# Design review: a nanobody against a TonB-like protein

The target was a TonB-like protein from Gallaecimonas pentaromativorans.

Target sequence: MKRILLPALLALAGCSEQPEPQACQGLAACAAQMQQRVVSHADWVCHPELAQYLVVVTVRLDRQGQALGLGVSHSSGNSMVDNQSLEAVQQSLPLYEVSSLSDADFAEASEINFTFAGLDR

Starting nanobody, numbered sequentially along the chain: QVQLQESGGGLVQAGGSLRLSCVASGRTGSFDLDVWFRQAPGKERKFVAAIAGGVTIYAESVKGRFTISRDNAKNTVHLQMNSLKPEDTAVYYCHSWDEEPNVDYWGKGTQVTVSS

Modelled complex:
Amino acid sequence: MKRILLPALLALAGCSEQPEPQACQGLAACAAQMQQRVVSHADWVCHPELAQYLVVVTVRLDRQGQALGLGVSHSSGNSMVDNQSLEAVQQSLPLYEVSSLSDADFAEASEINFTFAGLDR
Amino acid sequence: QVQLQESGGGLVQAGGSLRLSCVASGRTGSFDLDVWFRQAPGKERKFVAAIAGGVTIYAESVKGRFTISRDNAKNTVHLQMNSLKPEDTAVYYCHSWDEEPNVDYWGKGTQVTVSS
Repeated sequence: MKRILLPALLALAGCSEQPEPQACQGLAACAAQMQQRVVSHADWVCHPELAQYLVVVTVRLDRQGQALGLGVSHSSGNSMVDNQSLEAVQQSLPLYEVSSLSDADFAEASEINFTFAGLDR
Repeated sequence: QVQLQESGGGLVQAGGSLRLSCVASGRTGSFDLDVWFRQAPGKERKFVAAIAGGVTIYAESVKGRFTISRDNAKNTVHLQMNSLKPEDTAVYYCHSWDEEPNVDYWGKGTQVTVSS
């Protein structure tokens, strides 16, 4: 089963802007939209003093984008950073973008690794 | 036993380029995540770039100037650093992670010094 590690979004967009709701088409566009929404809830990525940290949160999803499993799969070593990243994924649920995917694309997106990294400016 | 070794650091003039490499030994497969960090003297180590399955992430301070890539045949991760600035001066560390069995590896670091 392939895992998709989604990149962190641009610092300025992720820190100061809410993503506009929009339909996505296909795995790549939907993954990018999910990443943008998820990272927008992770305040810590915008703090320069936290730029040493990196967290991976893994989520398993049903077809409606609800979490069947959720956890920090790569800890930053800082419990506040880990918890805020976990909460950012929780606050983004349901990840409704997956409901628009084909069955083949959903099989690839049913387990997602979200990577949060400090955005040193 | 798995070991990571960085190379390619050195002294370069501002505006110049360097290419760092991180070679993994004691292992034949790719890692789930490969990362570059850097640490300037007296400062905390900071994220620079990451690559997983062809997807890349960059710190804002290096976006557009640095490129991370992976050569799976040589089990090597590269960091191409262009348009170098004095603030890029640091020890650069490679870091690799496997989710299963959830193991981290760190290199020993390579010095990059960018002079004005």

All structures and outcomes described here were computed predictions, and none was tested by experiment.

## I57Q+W97Y

Predicted binding by the I57Q+W97Y candidate trailed that of the starting design. The substitutions put a polar amide in the binder's CDR2 and a smaller aromatic ring in CDR3. Neither design could be placed reliably on the target, so no contact explained the loss.

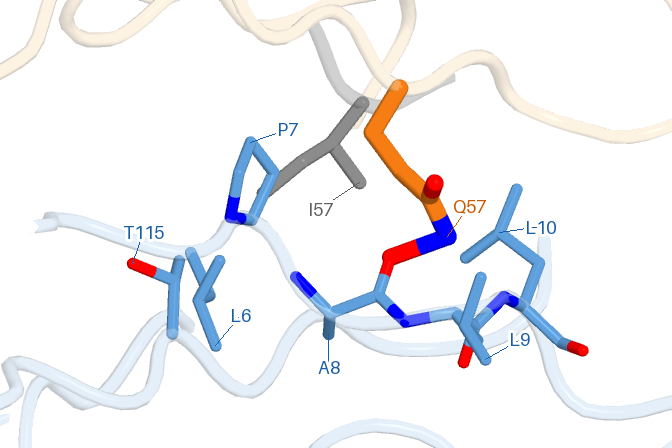
I57Q near target L6, P7, L9 and T115, with the old side chain gray, the new one orange and target residues blue. Only one of the repeated predictions is pictured each time, with dashes for its possible hydrogen bonds; the description keeps to bonds found in a majority of the models.

## H95R+D104T

The computed binding call for H95R+D104T was a loss against the starting design. Adding arginine and removing aspartate made CDR3 more positive, but the binder's position remained uncertain, and the two effects could not be separated.

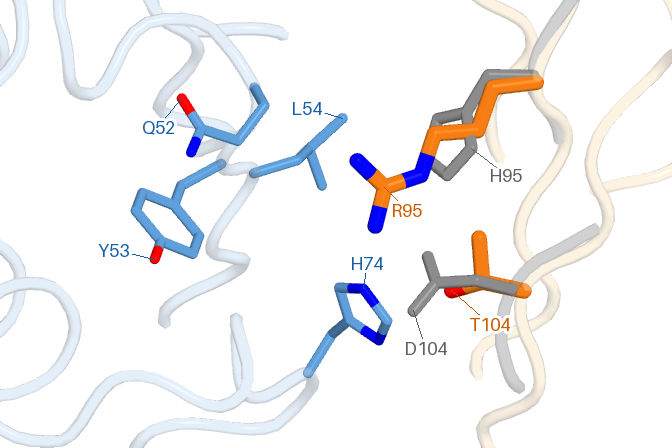
H95R+D104T near target Q52, Y53, L54 and H74, with the old binder laid onto the new pose.

## V35I+D104S

Swapping in V35I+D104S was predicted to leave a weaker binder than the start. CDR1 gained a little hydrophobic bulk, while CDR3 traded a carboxylate for a small hydroxyl group. Without a dependable model of either complex, the cause stayed open.

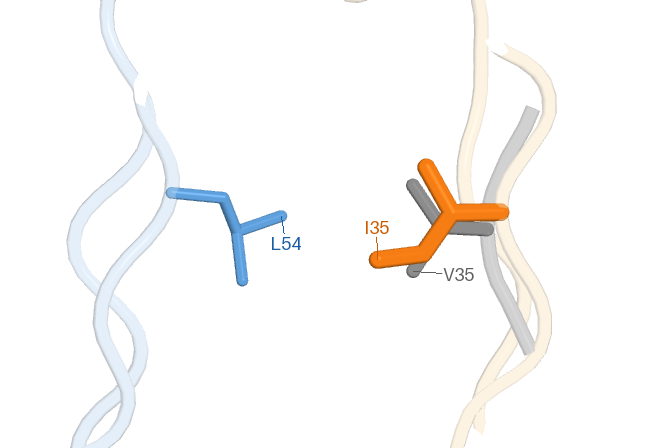
V35I near target L54.

## T56I+W97H

Modelled binding by T56I+W97H fell short of the starting design's. Isoleucine removed a hydroxyl from CDR2, and histidine replaced the broad CDR3 indole with a smaller, more polar ring. Both replacements of binder W97 had now accompanied losses, though neither was tested alone or gave a trustworthy pose.

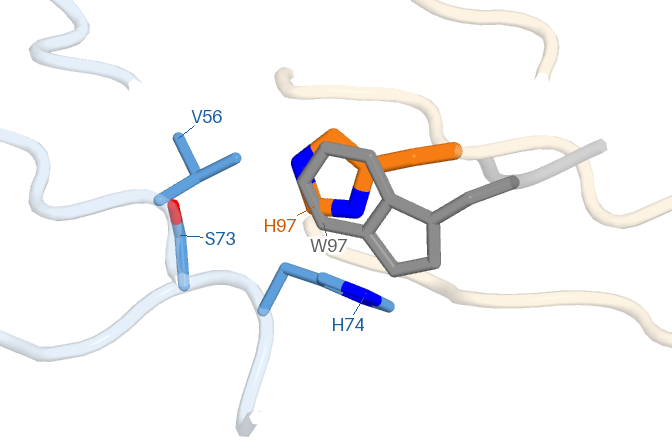
W97H near target V56, S73 and H74.

## L33E

For L33E, the predicted binding call was a loss relative to the start. This lone substitution put a negative charge in place of a CDR1 leucine. It suggested that position 33 preferred a nonpolar side chain, although the docking was too uncertain to identify a partner.

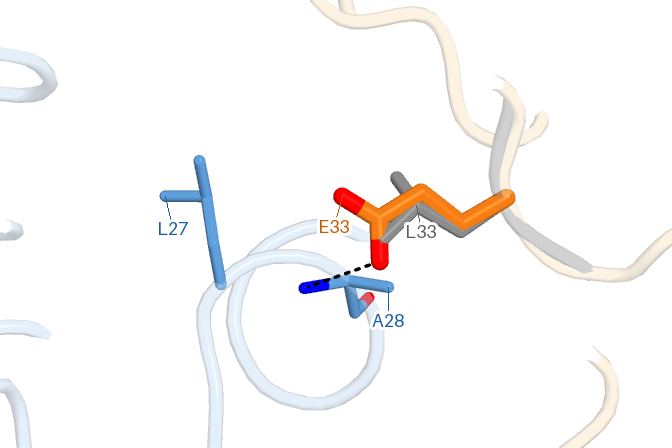
L33E near target L27 and A28, with the old binder laid onto the new pose.

## L33V+I57T

Introducing L33V+I57T was expected to weaken binding compared with the start. Both substitutions shortened hydrophobic side chains, and threonine added polarity. Less surface for packing was a possible reason, but there were no reliable contacts to support it, and the starting sequence was retained.

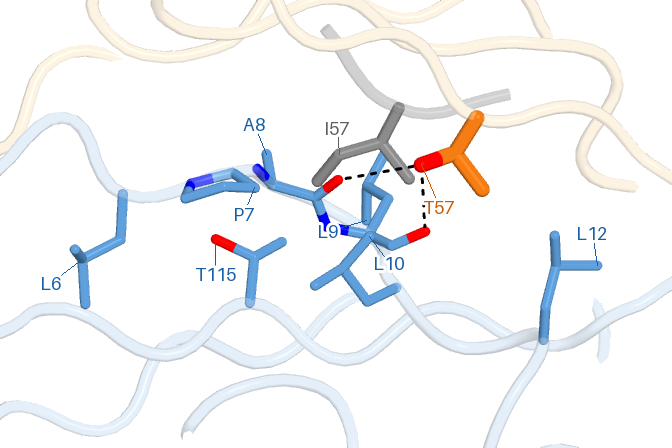
I57T near target L6, P7, L9, L12 and T115.

## A52D

Predicted binding by A52D surpassed that of the starting design. The binder now took a defined position, with D52 in CDR2 resting against target I4 and hydrogen-bonding to its backbone. Aspartate can accept a hydrogen bond from a backbone amide, which alanine's methyl group cannot, and this may have helped settle the complex. A52D was carried forward.

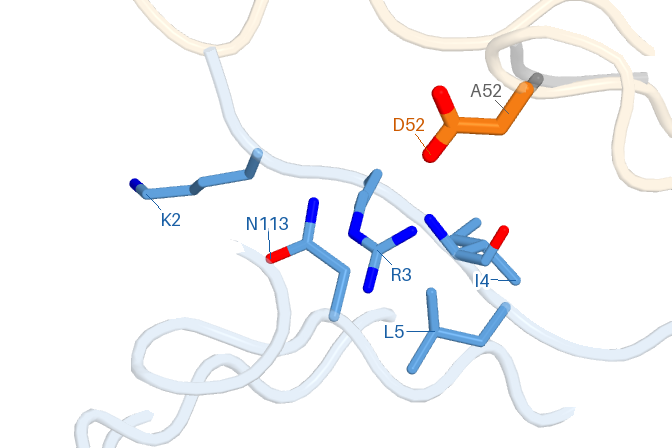
A52D near target K2, R3, I4, L5 and N113.

## V55F+E99M

The computed call for V55F+E99M was a gain in binding over the A52D design. Binder V55 had lain along target I4, L5, L6 and P7, whereas F55 met the helical target residue A31. In CDR3, E99 had touched target K2 and S73 and formed a salt bridge with K2; the uncharged M99 kept only S73. Binder S61 also gained a backbone-to-backbone hydrogen bond with target D120.

Contacts thus moved away from the target's N-terminal stretch, an exchange apparently worth more than the salt bridge. Neither substitution could be credited alone, and both were kept.

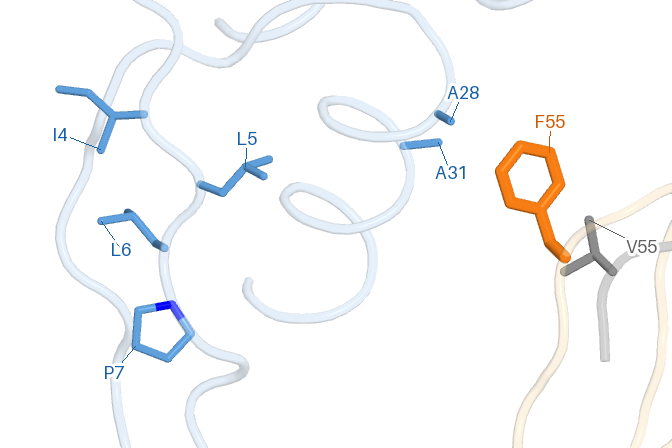
V55F with target I4, L5, L6, P7, A28 and A31.

## I57Q

Swapping in I57Q was predicted to give a weaker binder than the best design so far. Glutamine preserved isoleucine's contact with target T115 and added a hydrogen bond to target Q35. In the framework, however, binder F47 lost target L54 and binder E60 lost target R121. The new polar bond seemingly did not repay that lost packing.

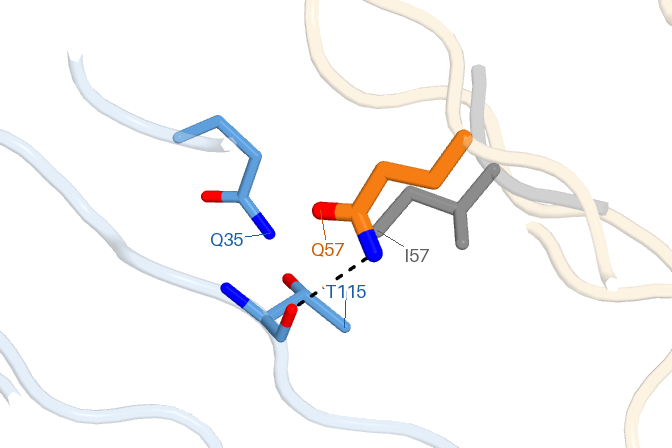
I57Q near target Q35 and T115.

## L33W+N102Q

Modelled binding by L33W+N102Q fell far behind that of the best design so far. Binder L33 had nestled against target L54, while binder N102 only grazed target S73; afterwards, the complex had no dependable arrangement. Crowding by the much larger tryptophan was plausible, but N102Q could have contributed.

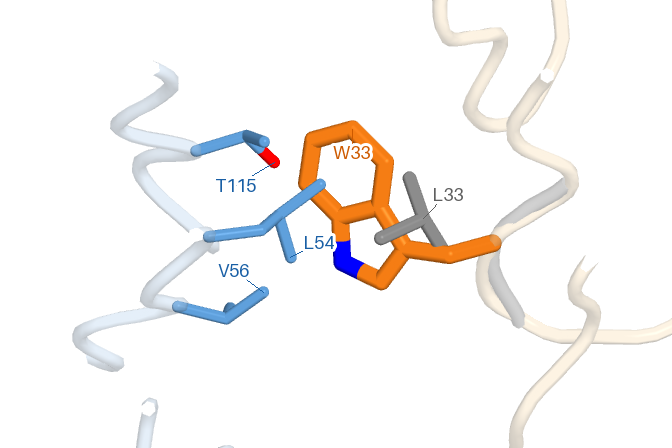
L33W near target L54, V56 and T115, with the variant laid onto the earlier design's pose.

## I57L+H95F

The predicted binding call for I57L+H95F was a gain. Leucine, which branches farther from the backbone than isoleucine, moved position 57's contact from target T115 to L119. In CDR3, H95 had merely brushed target H74, whereas F95 packed against target L54, a strand residue that binder V35 ceased to contact.

Both new side chains thus met target leucines, and better hydrophobic matching may have explained their joint benefit. They joined A52D+V55F+E99M in the best design so far.

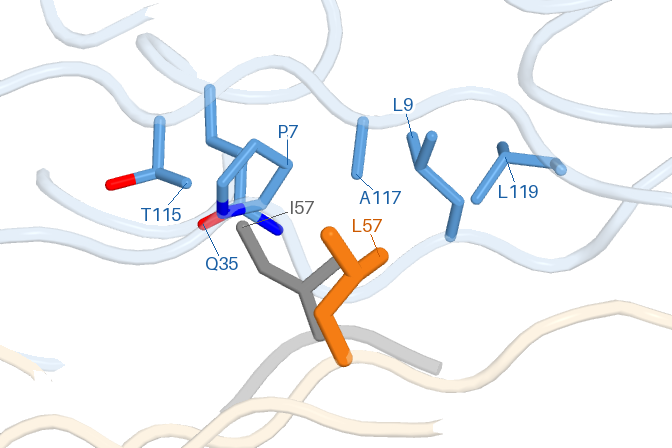
I57L near target Q35, T115, A117 and L119.

## D32I+F95Y

Adding D32I+F95Y was expected to leave that design a weaker binder. Position 32 had no lasting target contact with either side chain. At position 95, packing against target L54 gave way to a tyrosine hydrogen bond with target H74, and binder D104 lost its own bond to that histidine. The added hydroxyl may have displaced an existing partner while costing a hydrophobic contact, though D32I was not excluded as a cause.

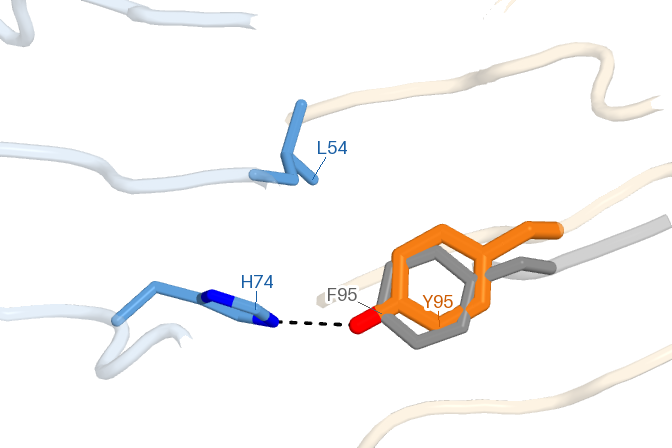
F95Y near target L54 and H74.

## I51G+L57F

Computed binding by I51G+L57F trailed that of the best design so far. The larger F57 met target T115 instead of L119, and the binder shifted, gaining a salt bridge from its R38 to target D120 but losing the contact between its L33 and target L54. Position 51 had no persistent target contact before or after, so any effect of glycine was probably indirect, perhaps through a looser CDR2.

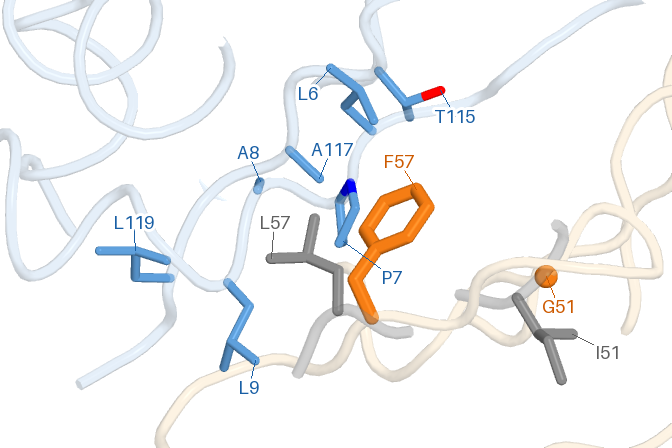
I51G+L57F near target P7, L9, T115, A117 and L119.

## D52P+A59E

For D52P+A59E, the modelled binding call was a large loss. By this stage, binder D52 no longer held a steady target contact, while its proline replacement lay against target P7 and A8. Binder A59 had skimmed target L119 and D120; E59 pressed against D120, and binder L57 lost target L119. Bringing two acidic side chains together and constraining CDR2 with proline were both plausible costs.

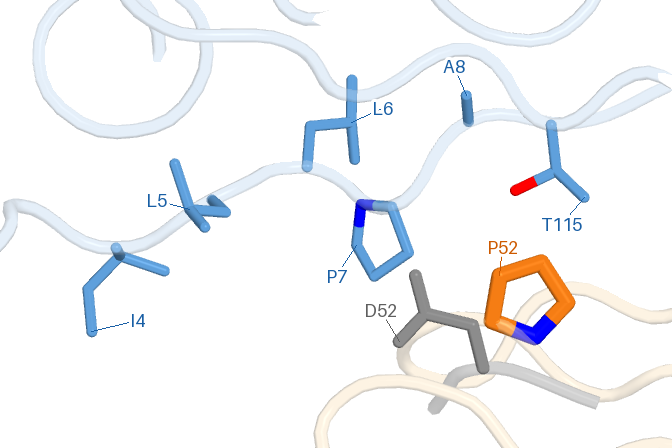
D52P near target I4, P7, A8 and T115.

## L57Y+D104M

Swapping in L57Y+D104M was predicted to leave a much weaker binder than the best design so far. A bulky phenol replaced the leucine that met target L119, and methionine removed the carboxylate that hydrogen-bonded to target H74. The candidate could not be docked with confidence, leaving each substitution's share of the loss unknown.

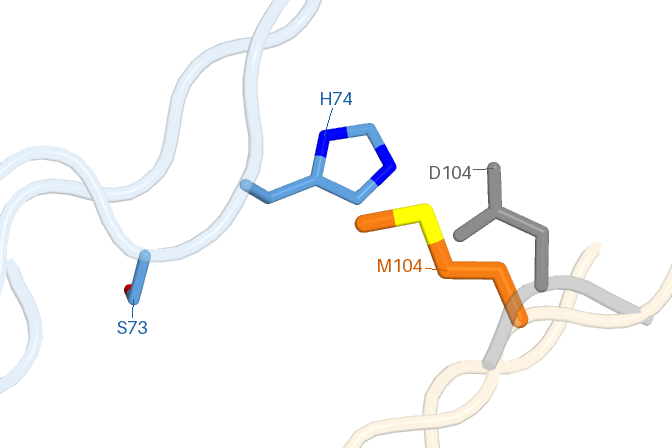
D104M near target S73 and H74, with the variant laid onto the earlier design's pose.

## F55S+A59S

Predicted binding by F55S+A59S resembled that of the best design so far. The binder repositioned: S55 met target P7 in place of A31, and S59 lightly touched target L12 and D120. Binder L33 and L57 lost target L54 and L119, respectively, while binder R38 gained a salt bridge to target D120 and binder M99 reached target R3. These exchanges appeared to balance, and the substitutions were not kept.

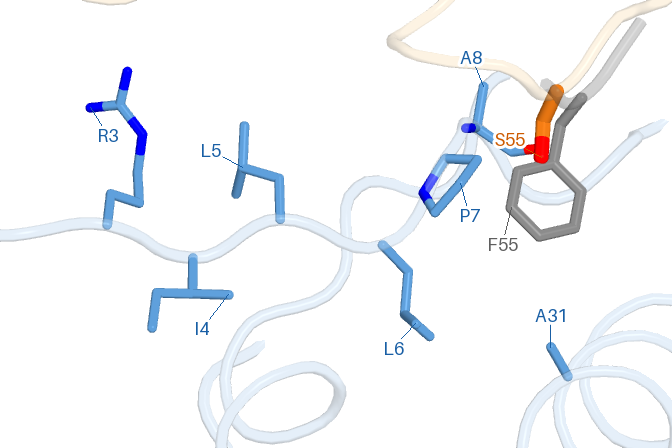
F55S with target R3, P7, A8 and A31.

## L33P+F55L

The computed binding call for L33P+F55L was a large loss. Binder L33 had contacted target L54 and T115, and binder F55 had rested on target A31, but the candidate had no reliable placement. Proline lacks leucine's reach and restricts the backbone, so it may have disturbed both the packing and the shape of CDR1. This pair alone could not establish that.

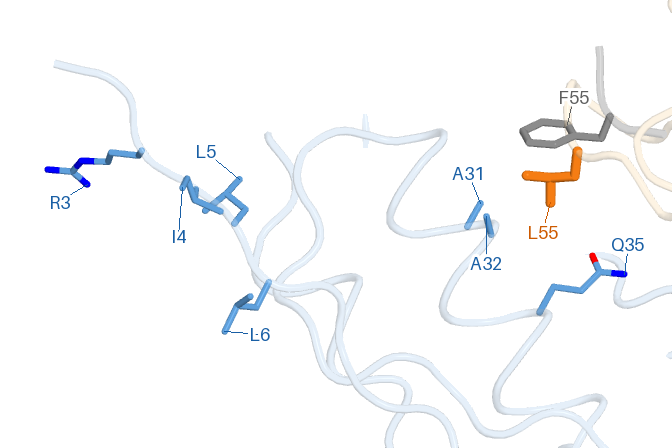
F55L with target I4, L5, A31, A32 and Q35.

## F55L+F95L

Introducing F55L+F95L was expected to leave a binder about as good as the best design so far. The pose moved, and the smaller leucines made only glancing contact with target A31 and L54, respectively. Neither aromatic ring therefore seemed essential, and the tolerance of F55L here pointed toward L33P as the likelier cause of the preceding loss. Both phenylalanines were retained.

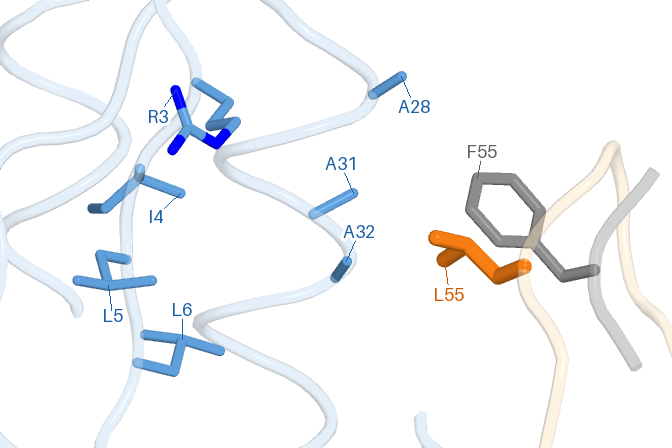
F55L with target I4, L5, A28, A31 and A32.

## D52H+T56E

Modelled binding by D52H+T56E trailed that of the best design so far. The pair removed a negative charge at one CDR2 position and added one at another, with neither engaging the target steadily before or after. Nearby binder L57 nevertheless lost target L119, suggesting an indirect change in the loop.

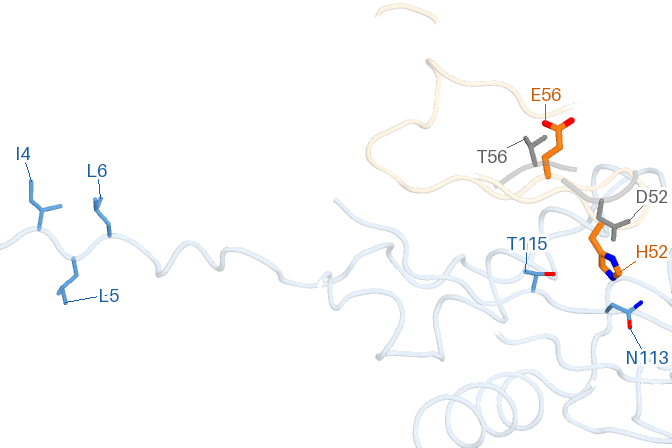
D52H+T56E near target I4, L5, L6, N113 and T115.

## A52D+V55F+I57L+H95F+E99M

The best design overall carried A52D+V55F+I57L+H95F+E99M. Its predicted binding was far better than the start's, and its interface was modelled with moderate confidence.

Final sequence: QVQLQESGGGLVQAGGSLRLSCVASGRTGSFDLDVWFRQAPGKERKFVAAIDGGFTLYAESVKGRFTISRDNAKNTVHLQMNSLKPEDTAVYYCFSWDMEPNVDYWGKGTQVTVSS

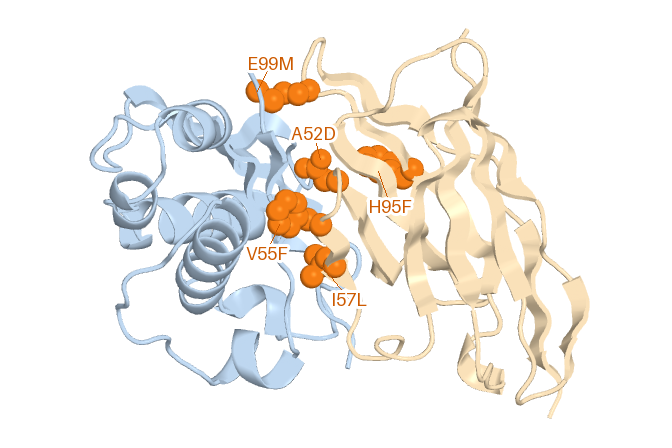
The whole final complex, with the target pale blue, the binder pale orange and side chains that differ from the start as orange spheres.

The predictions favored hydrophobic cover for the target's strands. Binder L33, F37 and F95 gathered around target L54, with L33 also reaching target T115. Binder W97 spanned target V56, S73 and H74, and binder M99 added packing at S73. Outside the strands, binder L57 met target L119 and binder F55 met target A31.

Polar contacts completed the modelled site. Binder D104 hydrogen-bonded to target H74, and the framework paired backbone with backbone, through F47 to target A51 and through E60 and S61 to target D120. Binder K46, F47 and E60 also lay against target A51, A117 and R121, respectively.

The favored choices were leucine at binder positions 33 and 57, a nonpolar side chain at 95, tryptophan at 97, methionine at 99 and aspartate at 104, though most of this evidence came from paired substitutions. Aspartate at 52 helped on its own, even though its initial contact did not persist. Position 55 was more permissive, accepting serine or leucine in candidates whose pose adjusted.

The predictions disfavored glutamate at 33 and glutamine at 57, each tested alone. They also went against pairs that put tryptophan, valine or proline at 33, an aromatic ring at 57, proline at 52 with an acid beside target D120, or a replacement at 104. An added hydrogen bond or salt bridge brought no predicted gain when packing against target L54 was lost along with it.